# Mutating a minibinder against an LprI-like domain

The target is a lysozyme inhibitor LprI-like N-terminal domain-containing protein from Rhodanobacteraceae: MRGKFSGFAAMAVLAASLQTHAEDVSTAQSIRLKAPRGISDAFYSCIGKAGSDKDKLSDCIDVEKKAQDVRLNKAYNSLMAHIDEKSKASLRAAERAWLDFNNKSIIAQTSIGASSQINDLDVAESELFRYCLQANTLEHYLFGIGY

The starting design is a 65-residue minibinder: MFDFLKGESKENKLRFLKKQVELNKKALKILREKYKKGEVSKKIVGMAESDYKEYEQALKEVESE

The two are predicted to dock like this:
């Protein structure tokens, strides 16, 4: 019962603070709220330094995508070292489908942006997040078989 | 990027990579048009050009197998 009473008082203070802070949310903080687990601390440092500079933000995304690609391939290769031939065939097929999906998703989102207000960074950010989520998925498989 | 193509026949690798090259070419065309309208940065176009070149190189490597 003690935590409920203290939490009520703290919530009232937080509510006032949240109203004030809603107008000051940075580009970096907005990206962090959307990002999946597994995006590196280096990326968050990079976008924090970049601020609203679209060229610097693009560079941060490009560097992190390459890092997530390395992460994805490391997990893939670890799986391939420990699974049977039937499972290898299934995983290869799944990763081909994923790459195909990723490239089609870029086209779809880019085309939607031509008829809406989607900005030029949103497509690149979405791709980065897809790479991170796929790396997470393969690592999850790897943990599931004891590695 | 292409470790998961290992173990595929040459024919299957070519089919898959030609499709991905075509998709990247379409994306690049759209982004170049947006660049002319001021809707995307030169950096974003450059990233897409780099991606296209990477798929083209992978295709050329398989063609030479």
């Amino acid at each position: 019962m003690r935590g409920k009473f203290s939490g009520f008082a703290a919530m009232a203070v937080l509510a006032a603070s949240l109203q004030t802070h809603a107008e000051d949310v940075s580009t970096a903080q907005s990206i962090r709220l959307k990002a999946p687990r597994g995006i590196s601390d280096a990326f968050y440092s990079c976008i924090g330094k970049a601020g609203s500079d679209k060229d610097k933000l693009s560079d941060c995304i490009d560097v992190e995508k390459k890092a997530q690609d390395v992460r994805l391939n490391k997990a893939y290769n670890s799986l391939m070292a420990h699974i049977d031939e039937k499972s290898k065939a299934s995983l290869r097929a799944a990763e081909r489908a994923w790459l195909d999906f990723n490239n089609k998703s870029i086209i779809a989102q880019t085309s939607i942006g031509a008829s809406s207000q989607i900005n030029d960074l949103d497509v690149a950010e979405s791709e980065l997040f897809r790479y991170c989520l796929q790396a997470n998925t393969l690592e999850h498989y790897l943990f599931g078989i004891g590695y | 990027m292409f470790d998961f193509l290992k173990g595929e026949s040459k024919e299957n690798k070519l089919r898959f990579l030609k499709k991905q090259v075509e998709l990247n070419k379409k994306a690049l065309k759209i982004l170049r048009e947006k660049y002319k309208k001021g809707e995307v940065s030169k950096k974003i176009v450059g990233m897409a050009e780099s991606d296209y070149k990477e798929y083209e190189q992978a295709l050329k490597e398989v063609e030479s197998e």

The site lies on the target's helices. The binder's N-terminal loop sits near target Y76 and R96, its first helix runs along target L99 to T110, and its second helix reaches target S58 to K65. All structures and binding outcomes here are computational estimates, and none has been measured.

Every mutation is in the binder. Each mutant is made from, and compared with, the best design so far.

## 1. Y55L

Binder Y55, in the second helix, packs against target L99 and hydrogen-bonds to target N103. What happens with leucine there?

Prediction: Predicted affinity falls sharply, and the starting design stays. No reliable binding pose emerges. Leucine is shorter and has no hydroxyl, so it probably cannot replace the link to target N103.

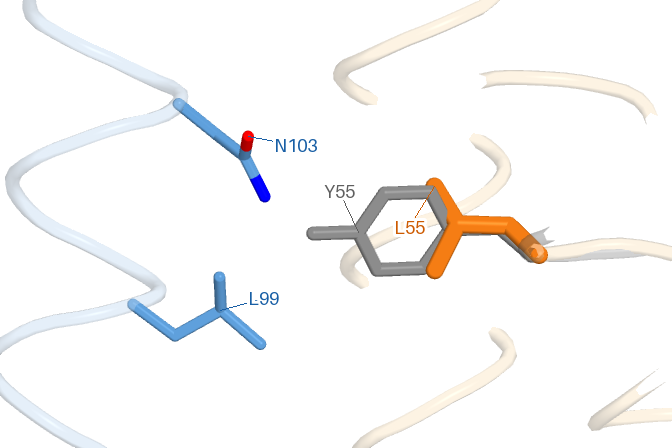
Y55L near target L99 and N103, with the old side chain gray, the new one orange and target residues blue. Throughout, dashed lines are the polar contacts of just the one model drawn; some don't hold up in repeat predictions, and the text doesn't count them.

## 2. F16Y and A27S

In the binder's first helix, F16 rests on target R96 and L99, while A27 grazes target I106 and I107. What does adding a hydroxyl to each do?

Prediction: The pair is expected to hurt badly and is discarded. The model cannot place this mutant with confidence. Either hydroxyl might be costly to bury against nonpolar atoms, but their effects cannot be separated.

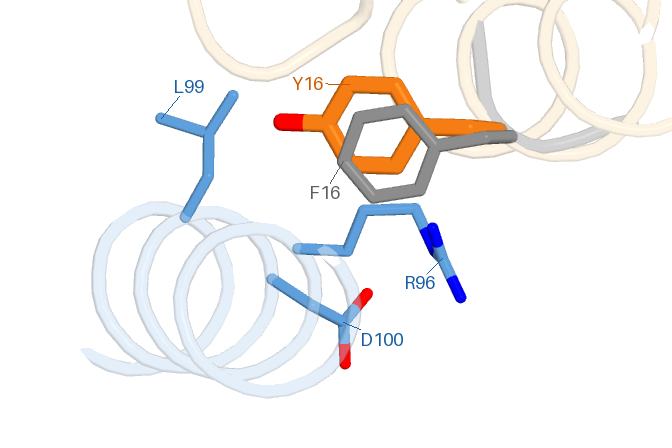
F16Y, overlaid on the earlier pose, beside target R96, L99 and D100.

## 3. E8L

Binder E8, in the N-terminal loop, forms a salt bridge with target R96. How does an uncharged leucine compare?

Prediction: Predicted affinity rises, and E8L is carried forward. L8 packs against target R96, whose long side chain offers nonpolar surface as well as charge. Binder D3 exchanges its hydrogen bond to target N77 for one to Y76, and gains a salt bridge and a backbone hydrogen bond with target R92. Although binder F4 and L5 lose some packing, the loop seems better seated overall.

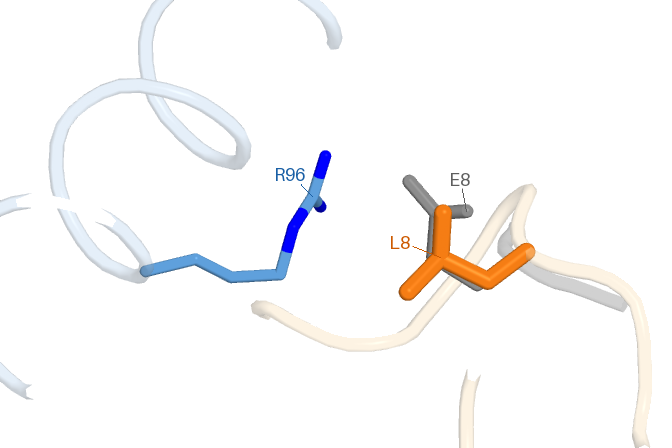
E8L at target R96, with the old binder overlaid on the new pose.

## 4. Q20R

From the first helix, binder Q20 hydrogen-bonds to target D100 and N103. How does arginine fare here?

Prediction: This mutant is far less likely to bind, by the model, and is dropped. Its pose is uncertain. Arginine could in principle pair with target D100, but it may be too long, and its side chain cannot accept hydrogen bonds as glutamine's does.

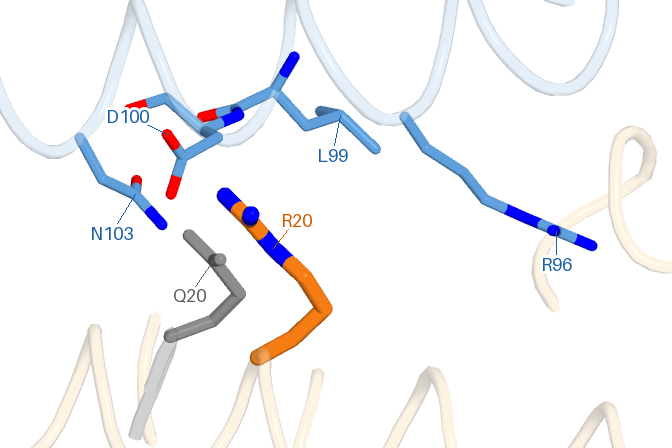
Q20R among target R96, L99, D100 and N103.

## 5. Y55L with L8 in place

In the best design so far, binder Y55 still hydrogen-bonds to target N103. What does leucine do in this background?

Prediction: Y55L is predicted to impair binding, so tyrosine stays. L55 makes no lasting target contact, and binder S41 and I44 lose hold of target S58, though the S41 backbone bonds to target D120. Both backgrounds suggest that tyrosine's reach and hydroxyl matter.

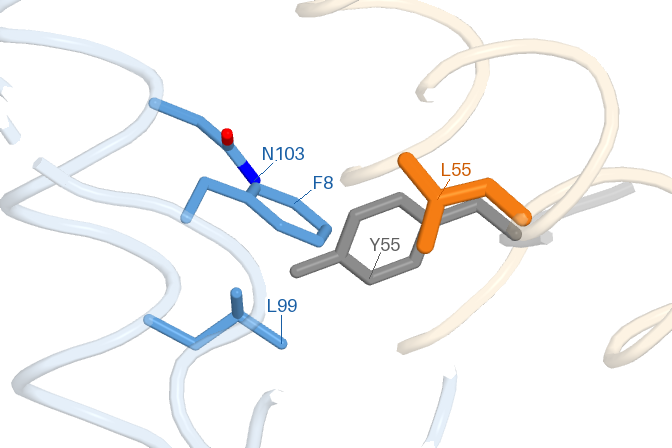
Y55L near target L99 and N103.

## 6. K26W and K34H

In the first helix, binder K26 lies against target I107, and K34 brushes target T110. What follows when both become aromatic?

Prediction: Predicted affinity decreases steeply, and both lysines are retained. No dependable pose is found. The rings may fit less easily than flexible lysines, and two positive charges are lost, but neither mutation can be singled out.

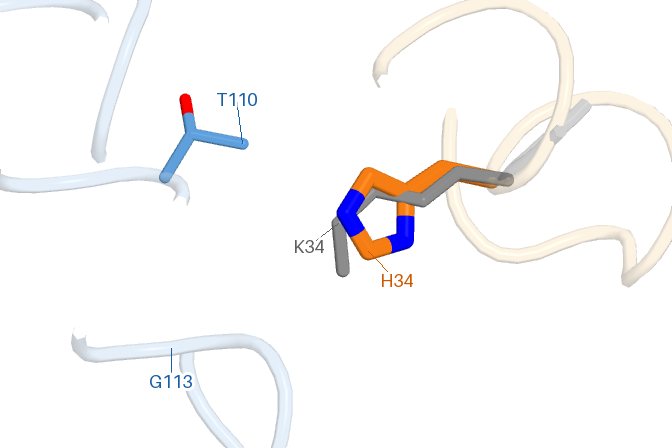
K34H, overlaid on the earlier pose, near target T110 and G113.

## 7. K6S, G38Q and K43R

Binder K6 packs against target R92 despite their like charges. G38, between the binder's helices, has no stable target contact. Binder K43, in the second helix, touches target S58 and forms a salt bridge with target D59. What is the combined effect?

Prediction: The trio is expected to hurt greatly, and none is kept. With no trustworthy pose, contacts cannot explain the result. One possibility is that the connecting loop needs glycine's backbone freedom.

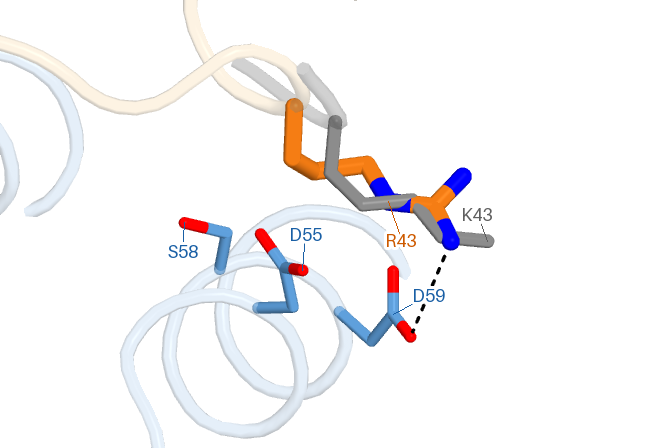
K43R beside target D55, S58 and D59.

## 8. F16L

Binder F16 covers target R96 and L99. How does a smaller nonpolar side chain compare?

Prediction: Predicted affinity drops a long way, so F16 remains. The model settles on no clear pose. Leucine probably covers this patch less fully than a flat ring. The earlier result with tyrosine, though confounded by A27S, also fits a preference for phenylalanine.

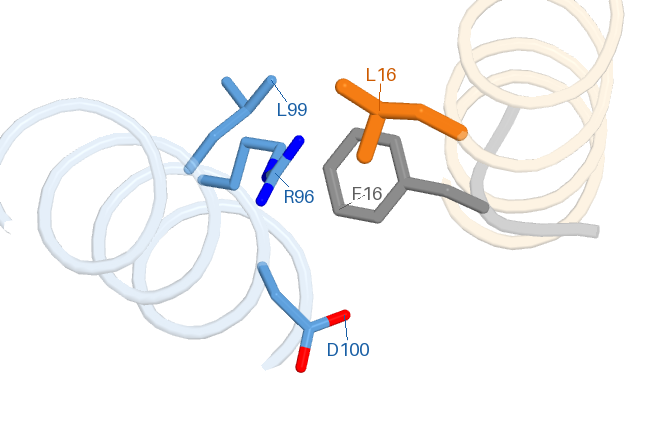
F16L beside target R96, L99 and D100.

## 9. F4Y, E39Q and D51N

Binder F4 packs on target E95, R96 and L99, with a backbone hydrogen bond to R96. Binder E39, in the connecting loop, skims target D120. In the second helix, binder D51 forms a salt bridge with target K65 but lies near target E127. What do these mutations do together?

Prediction: They are predicted to improve binding, and all are carried forward. Y4 and Q39 keep their predecessors' contacts, while N51 hydrogen-bonds to target K65. Removing negative charge near target D120 and E127 may ease repulsion, though no single mutation can claim the gain.

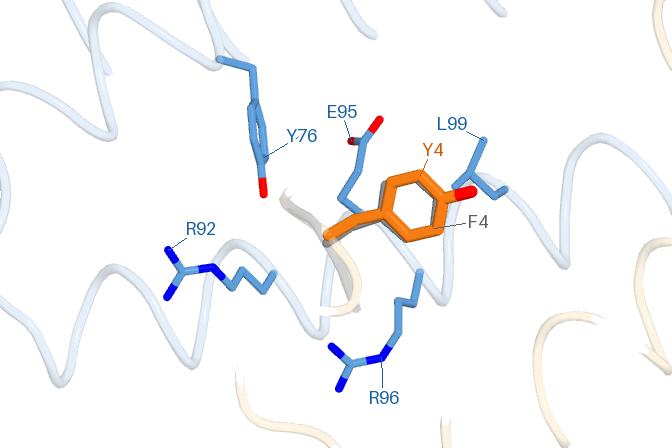
F4Y among target Y76, R92, E95, R96 and L99.

## 10. D3Q

Binder D3 packs against and hydrogen-bonds to target Y76, and holds target R92 through a salt bridge and a backbone hydrogen bond. What changes with glutamine?

Prediction: Predicted affinity falls heavily, and D3 is retained. Q3 still touches target Y76, but bonds to target N73 and lets go of R92. Binder Y4 also shifts toward target N73 and Y76, losing its packing on R96. The aspartate's charge probably helps anchor the loop.

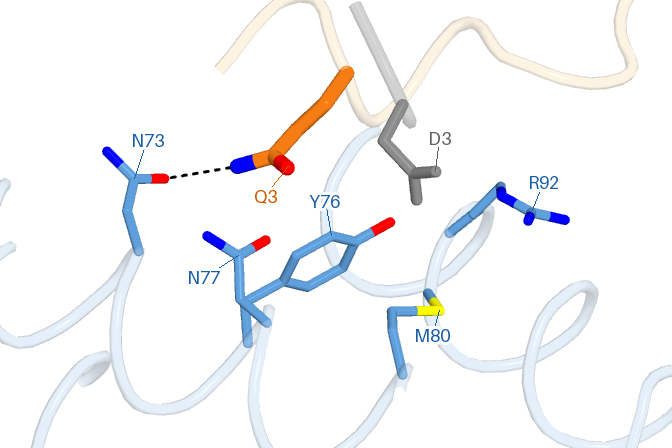
D3Q near target N73, Y76 and R92.

## 11. N51H

Binder N51 hydrogen-bonds to target K65. How does histidine fare in its place?

Prediction: The mutant is less likely to bind, by the model, and is set aside. H51 loses that bond and only grazes target I106, E127 and Y131, while binder K26 comes off target I107. The ring may be too bulky for this spot.

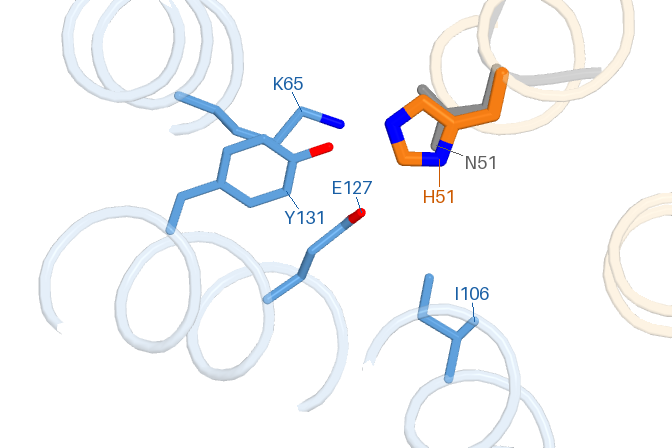
N51H among target K65, I106, E127 and Y131.

## 12. S41E and N51S

Binder S41, just before the second helix, hydrogen-bonds to target S58, as binder N51 does to target K65. What happens when one grows and the other shrinks?

Prediction: Predicted affinity increases, and the pair joins the best design so far. E41 packs against target K54 and D55, S51 has no persistent target contact, and binder K34 gains a salt bridge with target D120. Credit cannot be divided, but the bond to target K65 appears dispensable, which supports bulk as histidine's problem.

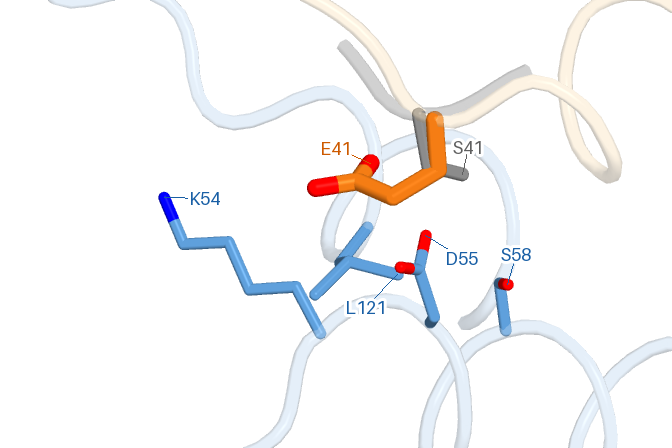
S41E near target K54, D55, S58 and L121.

## 13. M47F

Binder M47, in the second helix, rests against target D62. What does phenylalanine do here?

Prediction: M47F is predicted to impair binding severely and is dropped. F47 touches target S58 as well as D62, and binder K19 and L23 gain contacts. However, binder N24 loses its hydrogen bond to target N103, and binder K43 and E41 lose packing on target S58 and D55, respectively. A rigid ring probably disturbs a fit that flexible methionine allows.

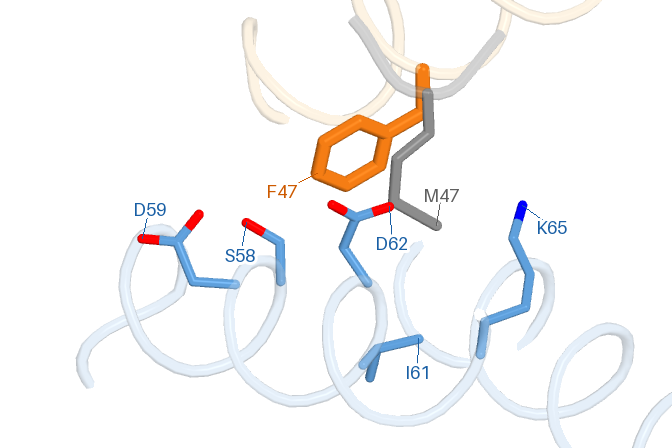
M47F facing target S58, D59, I61, D62 and K65.

## 14. I44L

Early in the second helix, binder I44 packs against target S58. What is the effect of moving its branch point?

Prediction: I44L is expected to help and is carried forward. L44 keeps target S58 and also reaches target D120 and L121. Branching farther from the backbone probably lets it fill the space between these target helices better.

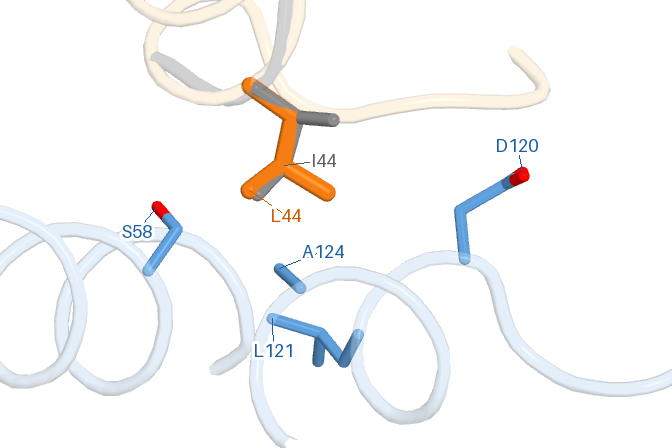
I44L among target S58, D120, L121 and A124.

## 15. L8F and K19E

Binder L8 lies on target R96, and K19, in the first helix, sits near the like charge of target K104. How do a ring and a charge reversal fare together?

Prediction: Predicted affinity decreases drastically, so neither is kept. No convincing pose emerges. E19 might attract target K104 but repel nearby D100, and F8 might crowd the loop; the cause is unresolved.

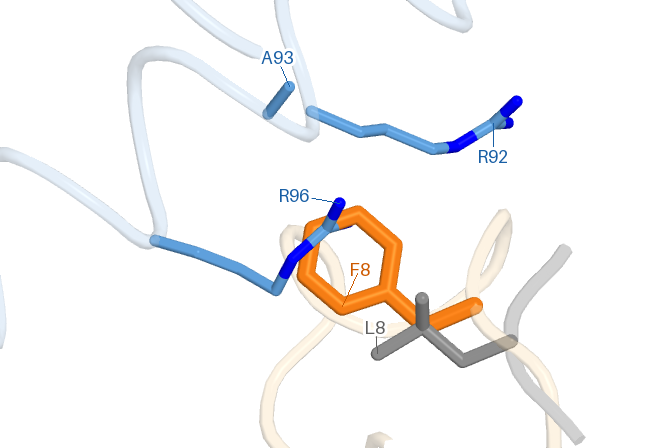
L8F, overlaid on the earlier pose, near target R92, A93 and R96.

## 16. K6R and E41F

Binder K6 touches target R92, and binder E41 packs against target K54 and D55. What do these larger replacements do?

Prediction: The pair is expected to hurt and is discarded. R6 contacts target R92 much as lysine did, while F41 keeps target K54 but loses D55. A nonpolar ring may suit this charged patch poorly, although K6R could also contribute.

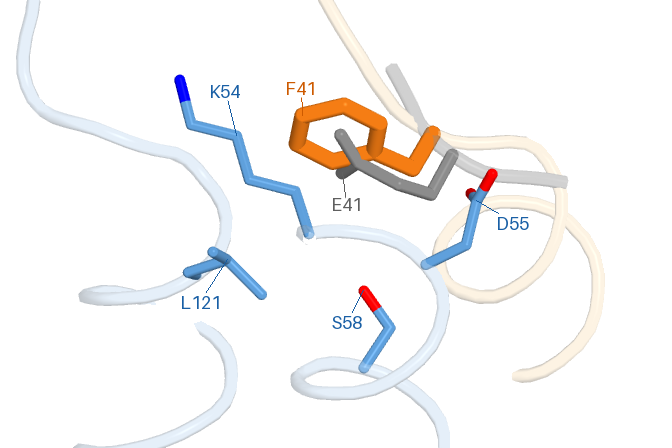
E41F near target K54, D55, S58 and L121.

## 17. Q39D and L44F

Binder Q39 lightly touches target D120, while binder L44 sits against target S58, D120 and L121. What follows from adding an acid and a ring?

Prediction: Predicted affinity falls, and Q39 and L44 stay. D39 skims target Q117 and D120. F44 reaches target I61 and A124 but leaves D120, as does the packing from binder K34. Either the ring's bulk or an acid near target D120 could be responsible.

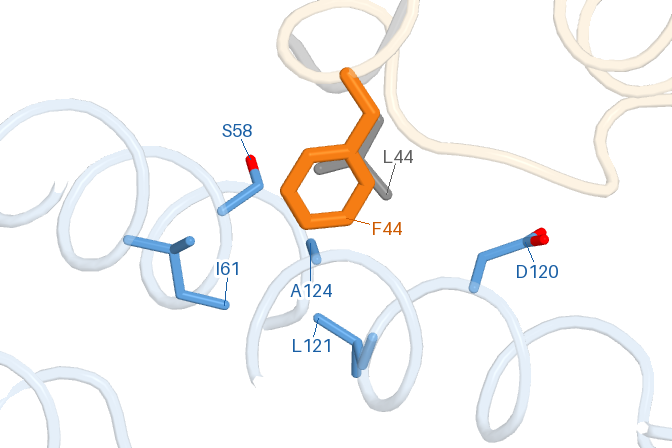
L44F among target S58, I61, D120, L121 and A124.

## 18. Y4E, K6R and Q20I

Binder Y4 packs on target E95, R96 and L99, binder K6 touches target R92, and binder Q20 hydrogen-bonds to target D100 and N103. How does this combination fare?

Prediction: By the model, the mutant is much less likely to bind, and it is dropped. It has no reliable pose. Losing the ring at position 4 or the amide at position 20 could each explain this, but no mutation is isolated.

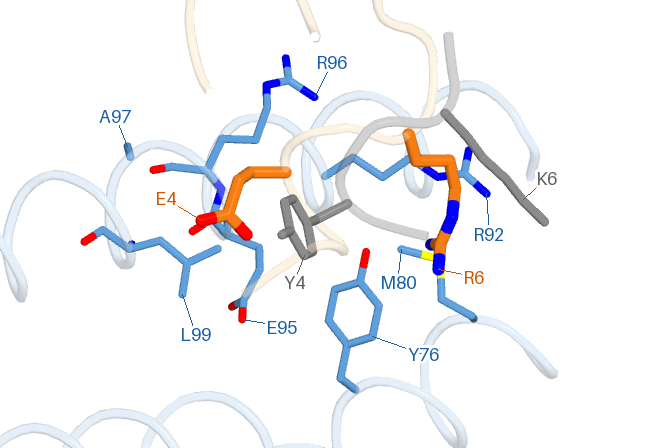
Y4E and K6R, overlaid on the earlier pose, near target Y76, R92, E95, R96 and L99.

## The overall best design

Mutant 14 is the overall best, carrying F4Y, E8L, E39Q, S41E, I44L and D51S. Its modelled interface is confident, and its predicted affinity is far above the starting design's.

Its sequence is: MFDYLKGLSKENKLRFLKKQVELNKKALKILREKYKKGQVEKKLVGMAESSYKEYEQALKEVESE

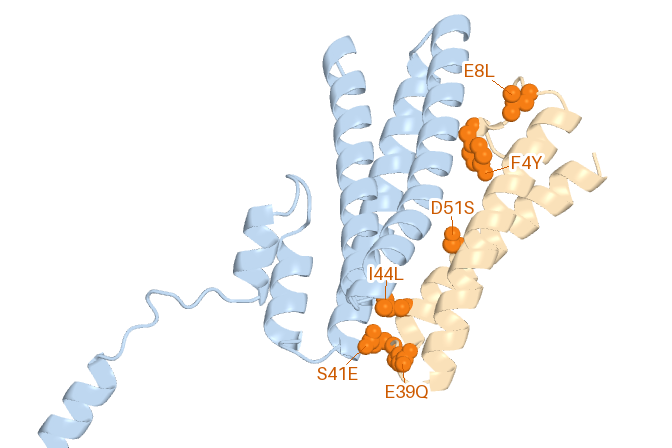
The final complex, with the target pale blue, the binder pale orange and side chains that differ from the start as orange spheres.

## What the predictions favor

Around target R92 to L99, the predictions favor aspartate at binder position 3 to pair with R92, an aromatic ring at 4, leucine at 8 and phenylalanine at 16. Target R96 appears better served by packing than by a salt bridge from position 8.

At target D100 and N103, they favor hydrogen bonds from binder Q20 and Y55, with binder N24 also bonding to N103.

Between target S58 and L121, they favor leucine at binder position 44, with flexible methionine nearby at 47. Binder K43 and K34 supply salt bridges to target D59, D62 and D120. Glutamine at 39, glutamate at 41 and a small neutral residue at 51 are also favored, though each arrived with other mutations.

The clearest things to avoid are glutamine at 3, leucine at 16 or 55, arginine at 20, and rings at 47 or 51. Rings at 8, 26, 34, 41 and 44 are suspect too, but were tried only in combinations.